Shaping a minibinder against a Chloroflexota molybdopterin oxidoreductase

Target, a molybdopterin oxidoreductase (possibly one domain of it): MAAEKKHFVCVVCPIGCEIDVVYDGSEIISMEGNKCEKSEEFVRQELIGPMRILTTTVRIQGSRLPVIPVRTDKSVPKRLFPRMMKQLRRIKLQAPVNMLDVVARDVLHTGANIIATRTMLRE

Starting binder, 84 residues: GLNYQEVIKNFLKSPDFKKIKAILKDPEGKTEALEIVSKNPEILSFLEEILASTKDKDPEEQGMFFQNTLENLEDKLGVEEDED

This is the structural model for those sequences.
């Protein structure tokens, strides 16, 4: 992942600090311009945006259906969903797969795993 | 077997499927899409099961789910269509 740069105006306190951030995904690499400890938390919240459980499908072989539903095992930034789904399209599972089986670990360095939400029997 | 994958493969090539793909970008389109799918009980059963897992998701997330599922189905079953 390439690092990105973004400019914020902190609204946590009346000073209104102008903050420049270099970040990678949800990880802050560097921050300049902040004047209080709470501005780091403000920037982190703004970078992440809404947190959601990703629900999607992956391909599966040897089962009655050609895809199996999966989800992240914890909330992740919604902005990462397209990239997560693109990465998961590389996966082709082989039946049988049991509900809650982990099909991918630590996707996009979020700490979230992808788990099956349904059992798919071999046919 | 049931020729289930062949039924899905033929459905993915159909004009009705292309309509459904466009309709599901709109959250209000799910009812119309289900009416079209209801002509294919095996496809309907598949979609009802999949859509149930997304019932609490917002429309954008439901659309992403459906689009990714479509791409997986097309890749898996050898149905290739231009993206545009």
């Amino acid at each position: 992942m390439a690092a990105e740069k973004k400019h914020f105006v902190c609204v946590v306190c009346p000073i209104g600090c102008e903050i420049d951030v270099v970040y990678d995904g949800s990880e802050i690499i560097s921050m300049e311009g902040n004047k209080c400890e709470k501005s780091e938390e403000f920037v982190r919240q703004e970078l992440i945006g809404p947190m959601r459980i990703l629900t999607t499908t992956v391909r599966i072989q040897g089962s009655r259906l050609p895809v199996i539903p999966v989800r992240t095992d914890k909330s992740v930034p919604k902005r990462l969903f397209p990239r997560m789904m693109k990465q998961l399209r590389r996966i082709k599972l082989q039946a049988p797969v049991n509900m809650l089986d982990v099909v991918a670990r630590d996707v996009l360095h979020t700490g979230a795993n992808i788990i099956a939400t349904r059992t798919m029997l071999r046919e | 077997g049931l020729n289930y994958q062949e039924v899905i493969k033929n459905f993915l090539k159909s004009p009705d499927f292309k309509k459904i793909k466009a309709i599901l970008k709109d959250p209000e389109g799910k009812t119309e899409a289900l009416e079209i799918v209801s002509k294919n009980p095996e496809i309907l059963s598949f979609l009802e099961e999949i859509l149930a897992s997304t019932k609490d998701k917002d429309p954008e997330e439901q659309g992403m789910f459906f689009q990714n599922t479509l791409e997986n189905l097309e890749d898996k079953l050898g149905v290739e269509e231009d993206e545009d």

The target site combines a strand running from Thr55 to Arg59, nonpolar patches around Pro66 and Phe81, and basic residues including Arg64, Lys78, Arg89 and Arg118. All binding effects described here, like the structures behind them, are computed rather than measured. Replacements and position numbers refer to the binder, while three-letter names refer to the target unless assigned to the binder. Each round is made from, and compared with, the best design so far.

What do N72L, D75Q and K76D do in helix 5, where all three original residues touch Arg59 and position 72 hydrogen-bonds to Thr57? The predicted effect is neutral, so the starting design stays. The leucine trades hydrogen bonds for broader packing, including against Val58 and Val67, and the aspartate forms a salt bridge with Arg59. Gains and losses may cancel.

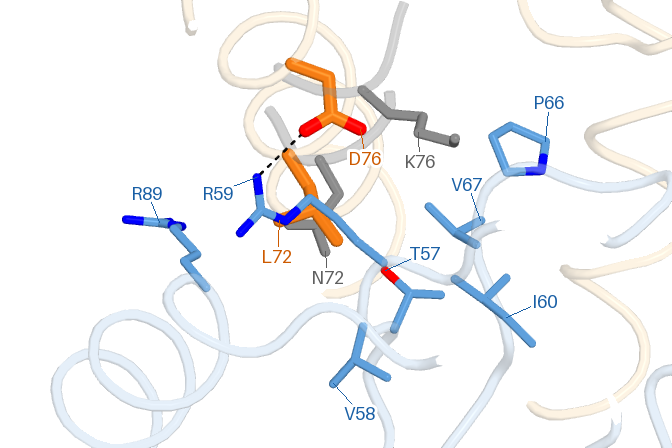
N72L and K76D near target Thr57, Arg59 and Val67, with old side chains gray, new ones orange and target residues blue. Here and below, any dashes link polar atoms that lie close in one sampled model; a bond that most other predictions lack is treated as absent in the text.

How do F65V, E71D and L73Q fare, replacing helix 5 residues that meet Thr55 through Thr57, Arg89, and Pro66 and Val67, respectively? The modelled interaction gets far weaker, and the binder cannot be placed reliably. Removing an aromatic ring from the strand and a leucine from the nonpolar patch may both contribute.

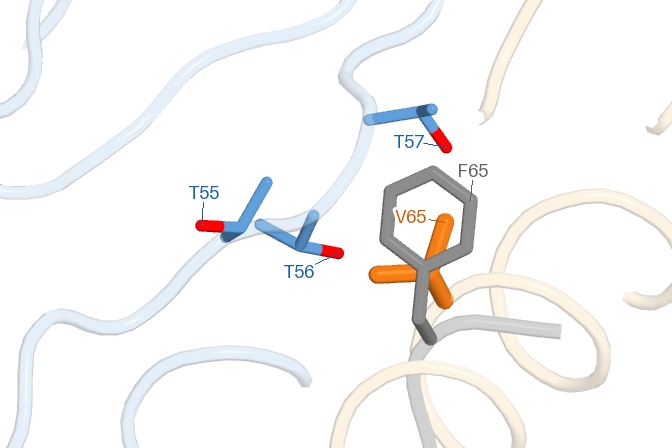
F65V beside target Thr55, Thr56 and Thr57.

What about F46L and I50V, where helix 4 covers Leu65, Val67 and Pro69, plus D58L, where a loop pairs with Lys78? The predicted effect is negative. No dependable complex emerges, so thinner packing and the missing charge are only plausible causes.

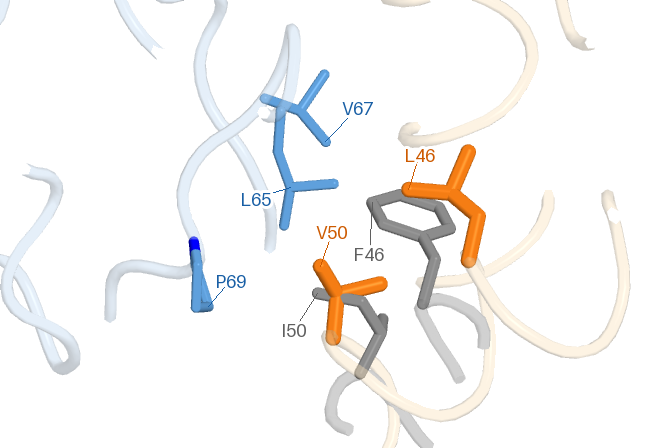
F46L and I50V beside target Leu65, Val67 and Pro69.

What follows from I8Y, N68F and K76V, when positions 8 and 76 touch Pro66 and position 68 hydrogen-bonds to Thr56 and Thr57? The modelled interaction weakens. The tyrosine keeps Pro66, but the valine retains only Arg59 and the phenylalanine only Met85. Losing the strand hydrogen bonds probably contributes.

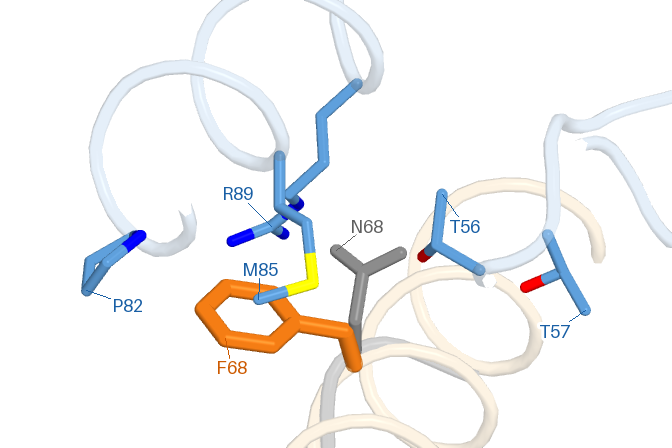
N68F near target Thr56, Thr57 and Met85.

How do E49N, M64F and N72S do, given that they alter a salt bridge to Arg118, packing against Phe81, Pro82 and Met85, and hydrogen bonds to Thr57? Their predicted effect is negative, and the binder's placement is uncertain. The shorter polar side chains may fall short, and a rigid ring may fit less well than methionine.

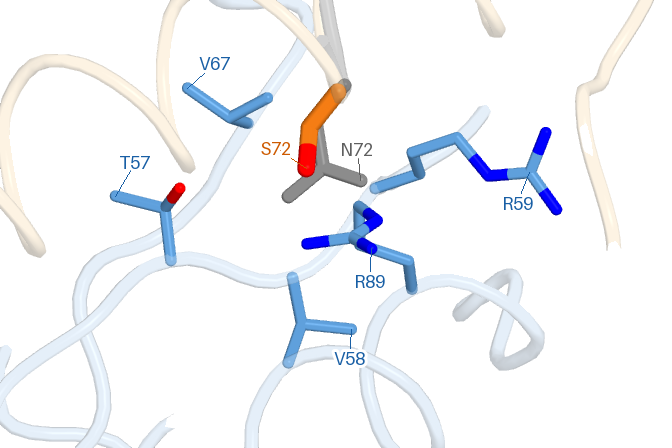
N72S near target Thr57 and Arg59.

What happens with K57M, T69H and L77I, where position 57 bonds to the Ile53 backbone, 69 bonds to Thr57, and 77 has no regular partner? A much weaker modelled interaction results, with no trustworthy arrangement to inspect. Histidine may be too bulky against the strand.

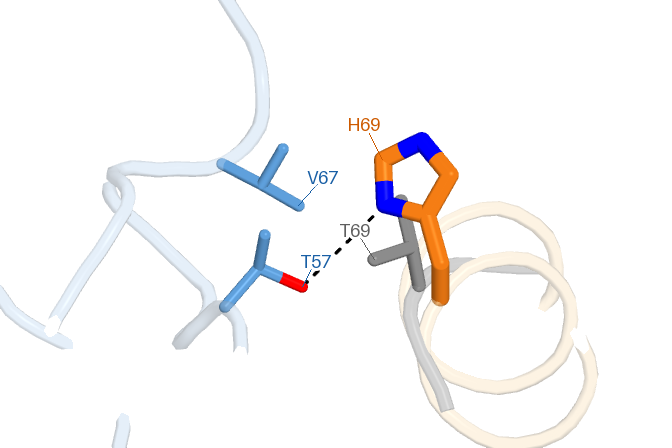
T69H near target Thr57 and Val67.

Do D26K, S53A and F66M matter, when only position 53, in helix 4, even grazes the target, at Thr55? The predicted effect is positive, and this becomes the best design so far. The alanine brushes Thr55 and Pro69, while the others still make no lasting contact. These contacts do not explain the gain.

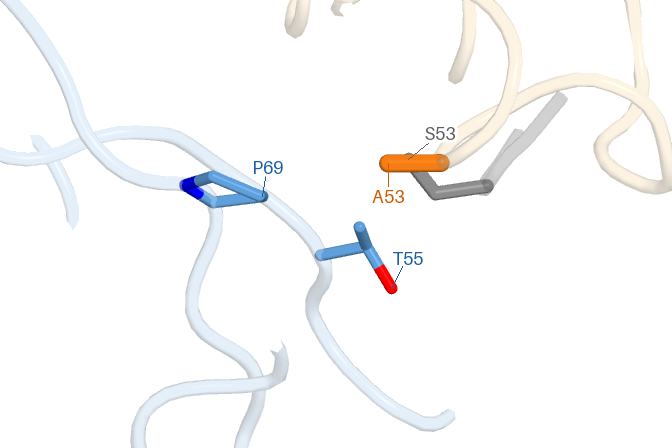
S53A near target Thr55 and Pro69.

What comes of Q5N, where helix 1 touches Pro66 and bonds to the Ser63 backbone, together with S14T and I23A outside the interface? The modelled interaction gets stronger, and all three are kept. The asparagine also bonds to the Arg64 backbone. Binder Asn3 and Leu77 gain packing, while binder Tyr4, Ile8 and Leu73 lose some. The shorter amide may suit this target loop better.

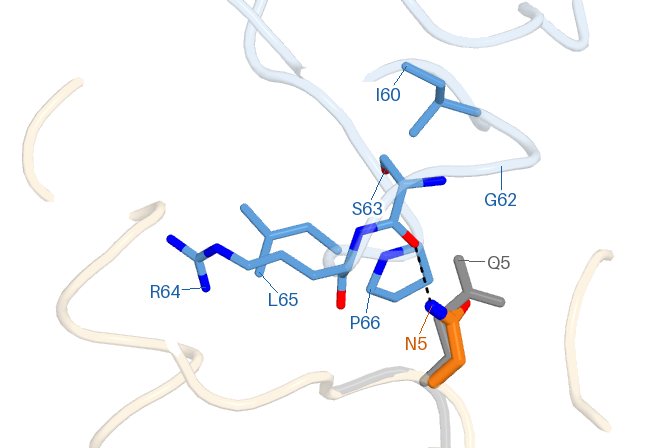
Q5N near target Ser63, Arg64 and Pro66.

How about E61Q, N72H and D84N, replacing a residue against Phe81, a hydrogen-bond partner of Thr57, and the free chain end? The predicted effect is strongly negative. The histidine keeps the bond to the Thr57 backbone but loses the one to its side chain. The glutamine bonds to Ile53 in place of binder Lys57. Extra bulk at 72 or lost charge at 61 could be responsible.

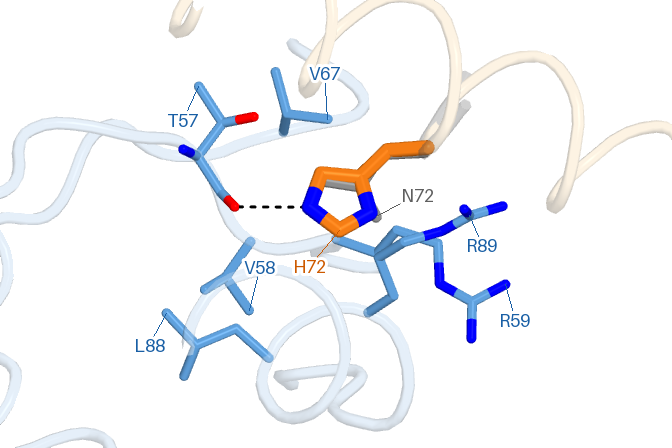
N72H near target Thr57, Arg59 and Arg89.

Where do N5Y, A53N and D58W lead, when position 5 bonds to Ser63 and Arg64, 53 skims Thr55 and Pro69, and 58 pairs with Lys78? The modelled interaction becomes far weaker. The tyrosine bonds to the Leu65 backbone instead of Arg64, the asparagine grazes Thr117, and the tryptophan finds no partner. Binder Glu61 picks up Lys78, so the lost bonds to Arg64, including that of binder Tyr4, may matter more.

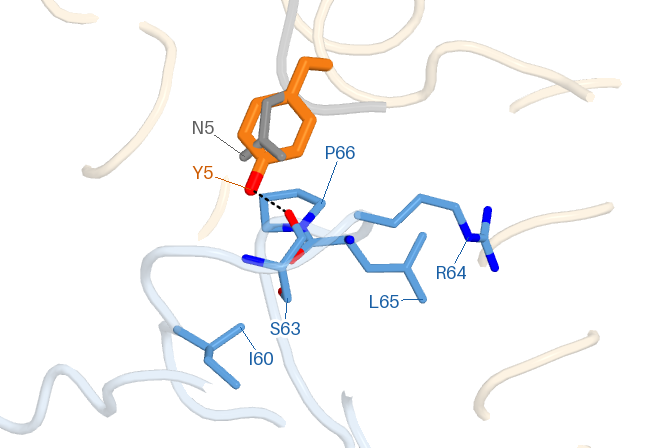
N5Y near target Ser63, Arg64 and Leu65.

What do F46M, D75E and L77K bring, with position 46 against Leu65 and Pro66, 75 just reaching Arg59 and Arg89, and 77 against Pro66? This round's predicted effect is negative. The glutamate gains salt bridges to Arg59 and Lys92, but the methionine loses Leu65, and positions 76 and 77 leave Pro66. The new charge pairs apparently cannot repay the lost packing.

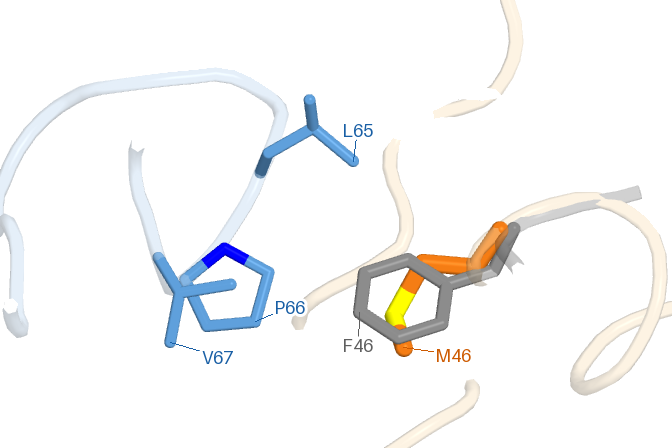
F46M beside target Leu65, Pro66 and Val67.

And if N5Y, at that same Ser63 and Arg64 contact, comes with E49D and E71D, shortening the acids paired with Arg64 and Arg118, and with Arg89? The modelled interaction weakens greatly. The Arg118 and Arg89 bridges survive, but positions 3, 4, 5 and 49 all lose contacts with Arg64, again suggesting that this arginine matters.

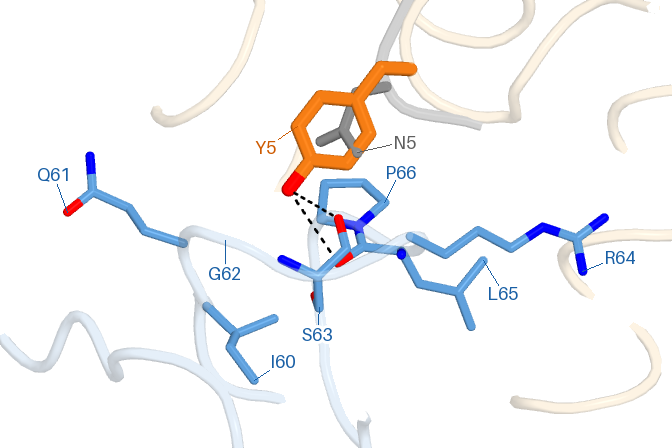
N5Y near target Ser63, Arg64 and Pro66.

What results from E49Y, E61D and L73M, whose predecessors meet Arg64 and Arg118, Phe81, and Pro66, respectively? The predicted effect is large and negative. The tyrosine rests against Leu65 without the salt bridges, the aspartate exchanges Phe81 for Lys78, and the methionine keeps Pro66. Leaving the arginines without a polar partner at 49 is one likely cost.

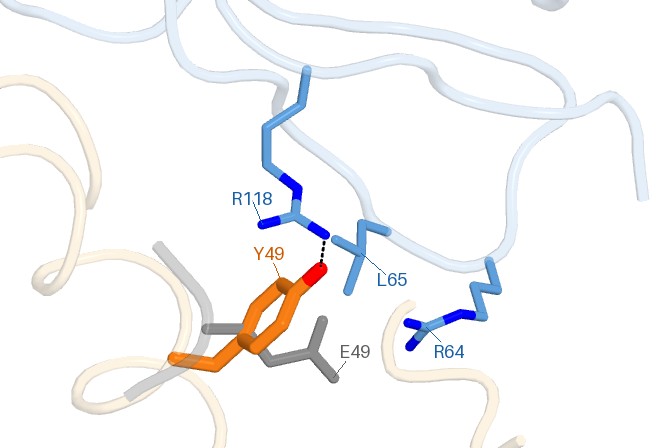
E49Y near target Arg64, Leu65 and Arg118.

How does the binder respond to Y4L, F46V and D75E, which replace aromatic rings lying against Leu65 and an acid grazing Arg59 and Arg89? Its modelled interaction gets weaker. The leucine touches Arg64 without the former backbone hydrogen bond, and the valine scarcely reaches Leu65. Uncovering the nonpolar patch seems to outweigh the glutamate's new bridge to Arg59.

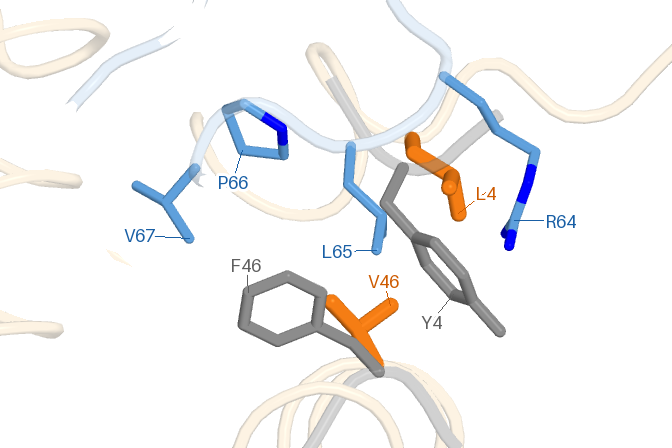
Y4L and F46V near target Arg64, Leu65 and Pro66.

What of L2F, E49Q and K76N, where the position 2 backbone bonds to Arg64, 49 pairs with Arg64 and Arg118, and 76 meets Arg59, Ile60 and Pro66? The predicted effect is positive, and all three carry forward. The phenylalanine only brushes Arg64, but the glutamine holds both arginines through hydrogen bonds. The asparagine adds bonds to Lys92 and the Pro66 backbone, and binder Ile8, Phe46 and Leu73 gain nonpolar contacts. A compact amide at 76 may let the helices sit closer, though no replacement is tested alone.

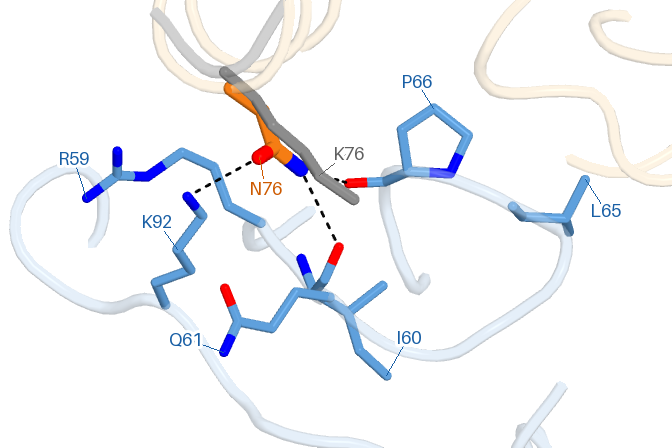
K76N near target Ile60, Pro66 and Lys92.

How do N5L, A53Q and N76D play out, when position 5 bonds to Ser63, 53 skims Thr55 and Pro69, and 76 bonds to Ile60, Pro66 and Lys92? The modelled interaction is much weaker, even though the glutamine bonds to Thr117 and the aspartate bridges to Arg59 and Lys92. Positions 5 and 76 lose their bonds to the target backbone, probably because leucine and aspartate side chains cannot donate them.

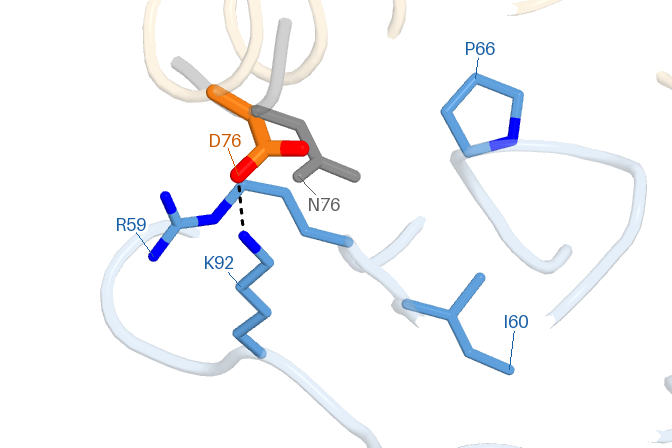
N76D near target Arg59, Ile60, Pro66 and Lys92.

What is the effect of I50K, E60K and N72G, replacing partners of Val67, Lys78 and Thr57, respectively? It is predicted to be strongly negative, with no convincing placement of the binder. A charge on the nonpolar patch, repulsion from Lys78 and a helix loosened by glycine could each contribute.

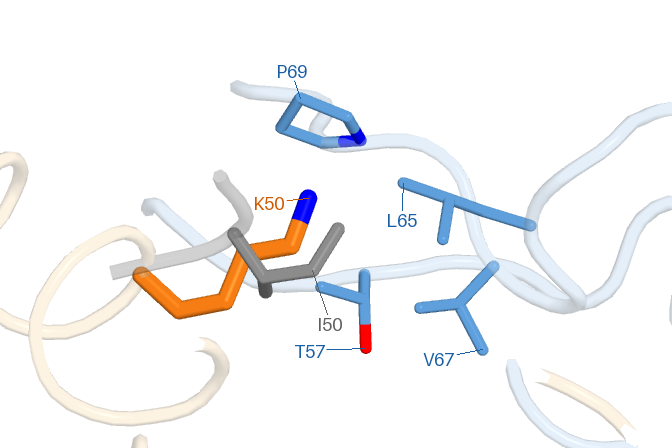
I50K near target Leu65, Val67 and Pro69.

The overall best design carries L2F, Q5N, S14T, I23A, D26K, E49Q, S53A, F66M and K76N. Its interface is confidently predicted, and its modelled interaction is far stronger than that of the starting design.

Final binder: GFNYNEVIKNFLKTPDFKKIKAALKKPEGKTEALEIVSKNPEILSFLEQILAATKDKDPEEQGMFMQNTLENLEDNLGVEEDED

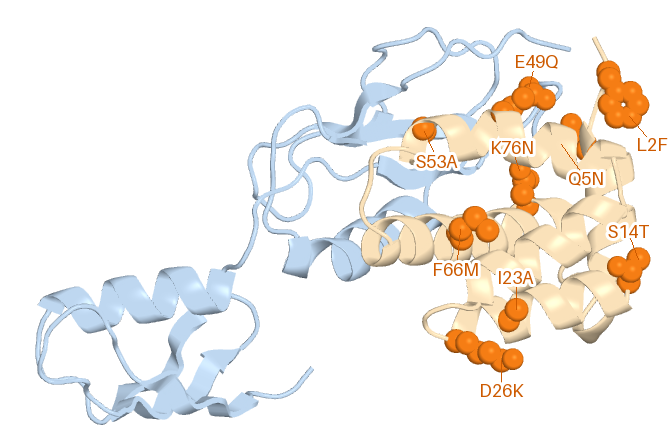
The final complex, with the target pale blue, the binder pale orange and changed side chains as orange spheres.

What, then, does this target want? Because replacements come in groups, preferences at single positions are inferences. Along the target strand, the predictions favor binder Phe65 with the compact hydrogen-bonding binder residues Asn68, Thr69 and Asn72, although leucine at 72 is tolerated in one combination. They favor methionine at 64 against the Phe81 patch, and aromatic rings at 4 and 46 with aliphatic side chains at 8, 50, 73 and 77 over Leu65 to Val67. Asparagines at 5 and 76 suit the target's loop backbone, glutamine or glutamate at 49 spans Arg64 and Arg118, and acids at 58, 60 and 71 complement Lys78 and Arg89. The predictions disfavor shrinking or charging the nonpolar contacts, adding rings at 68, 69 or 72, and giving up packing or backbone hydrogen bonds for extra salt bridges.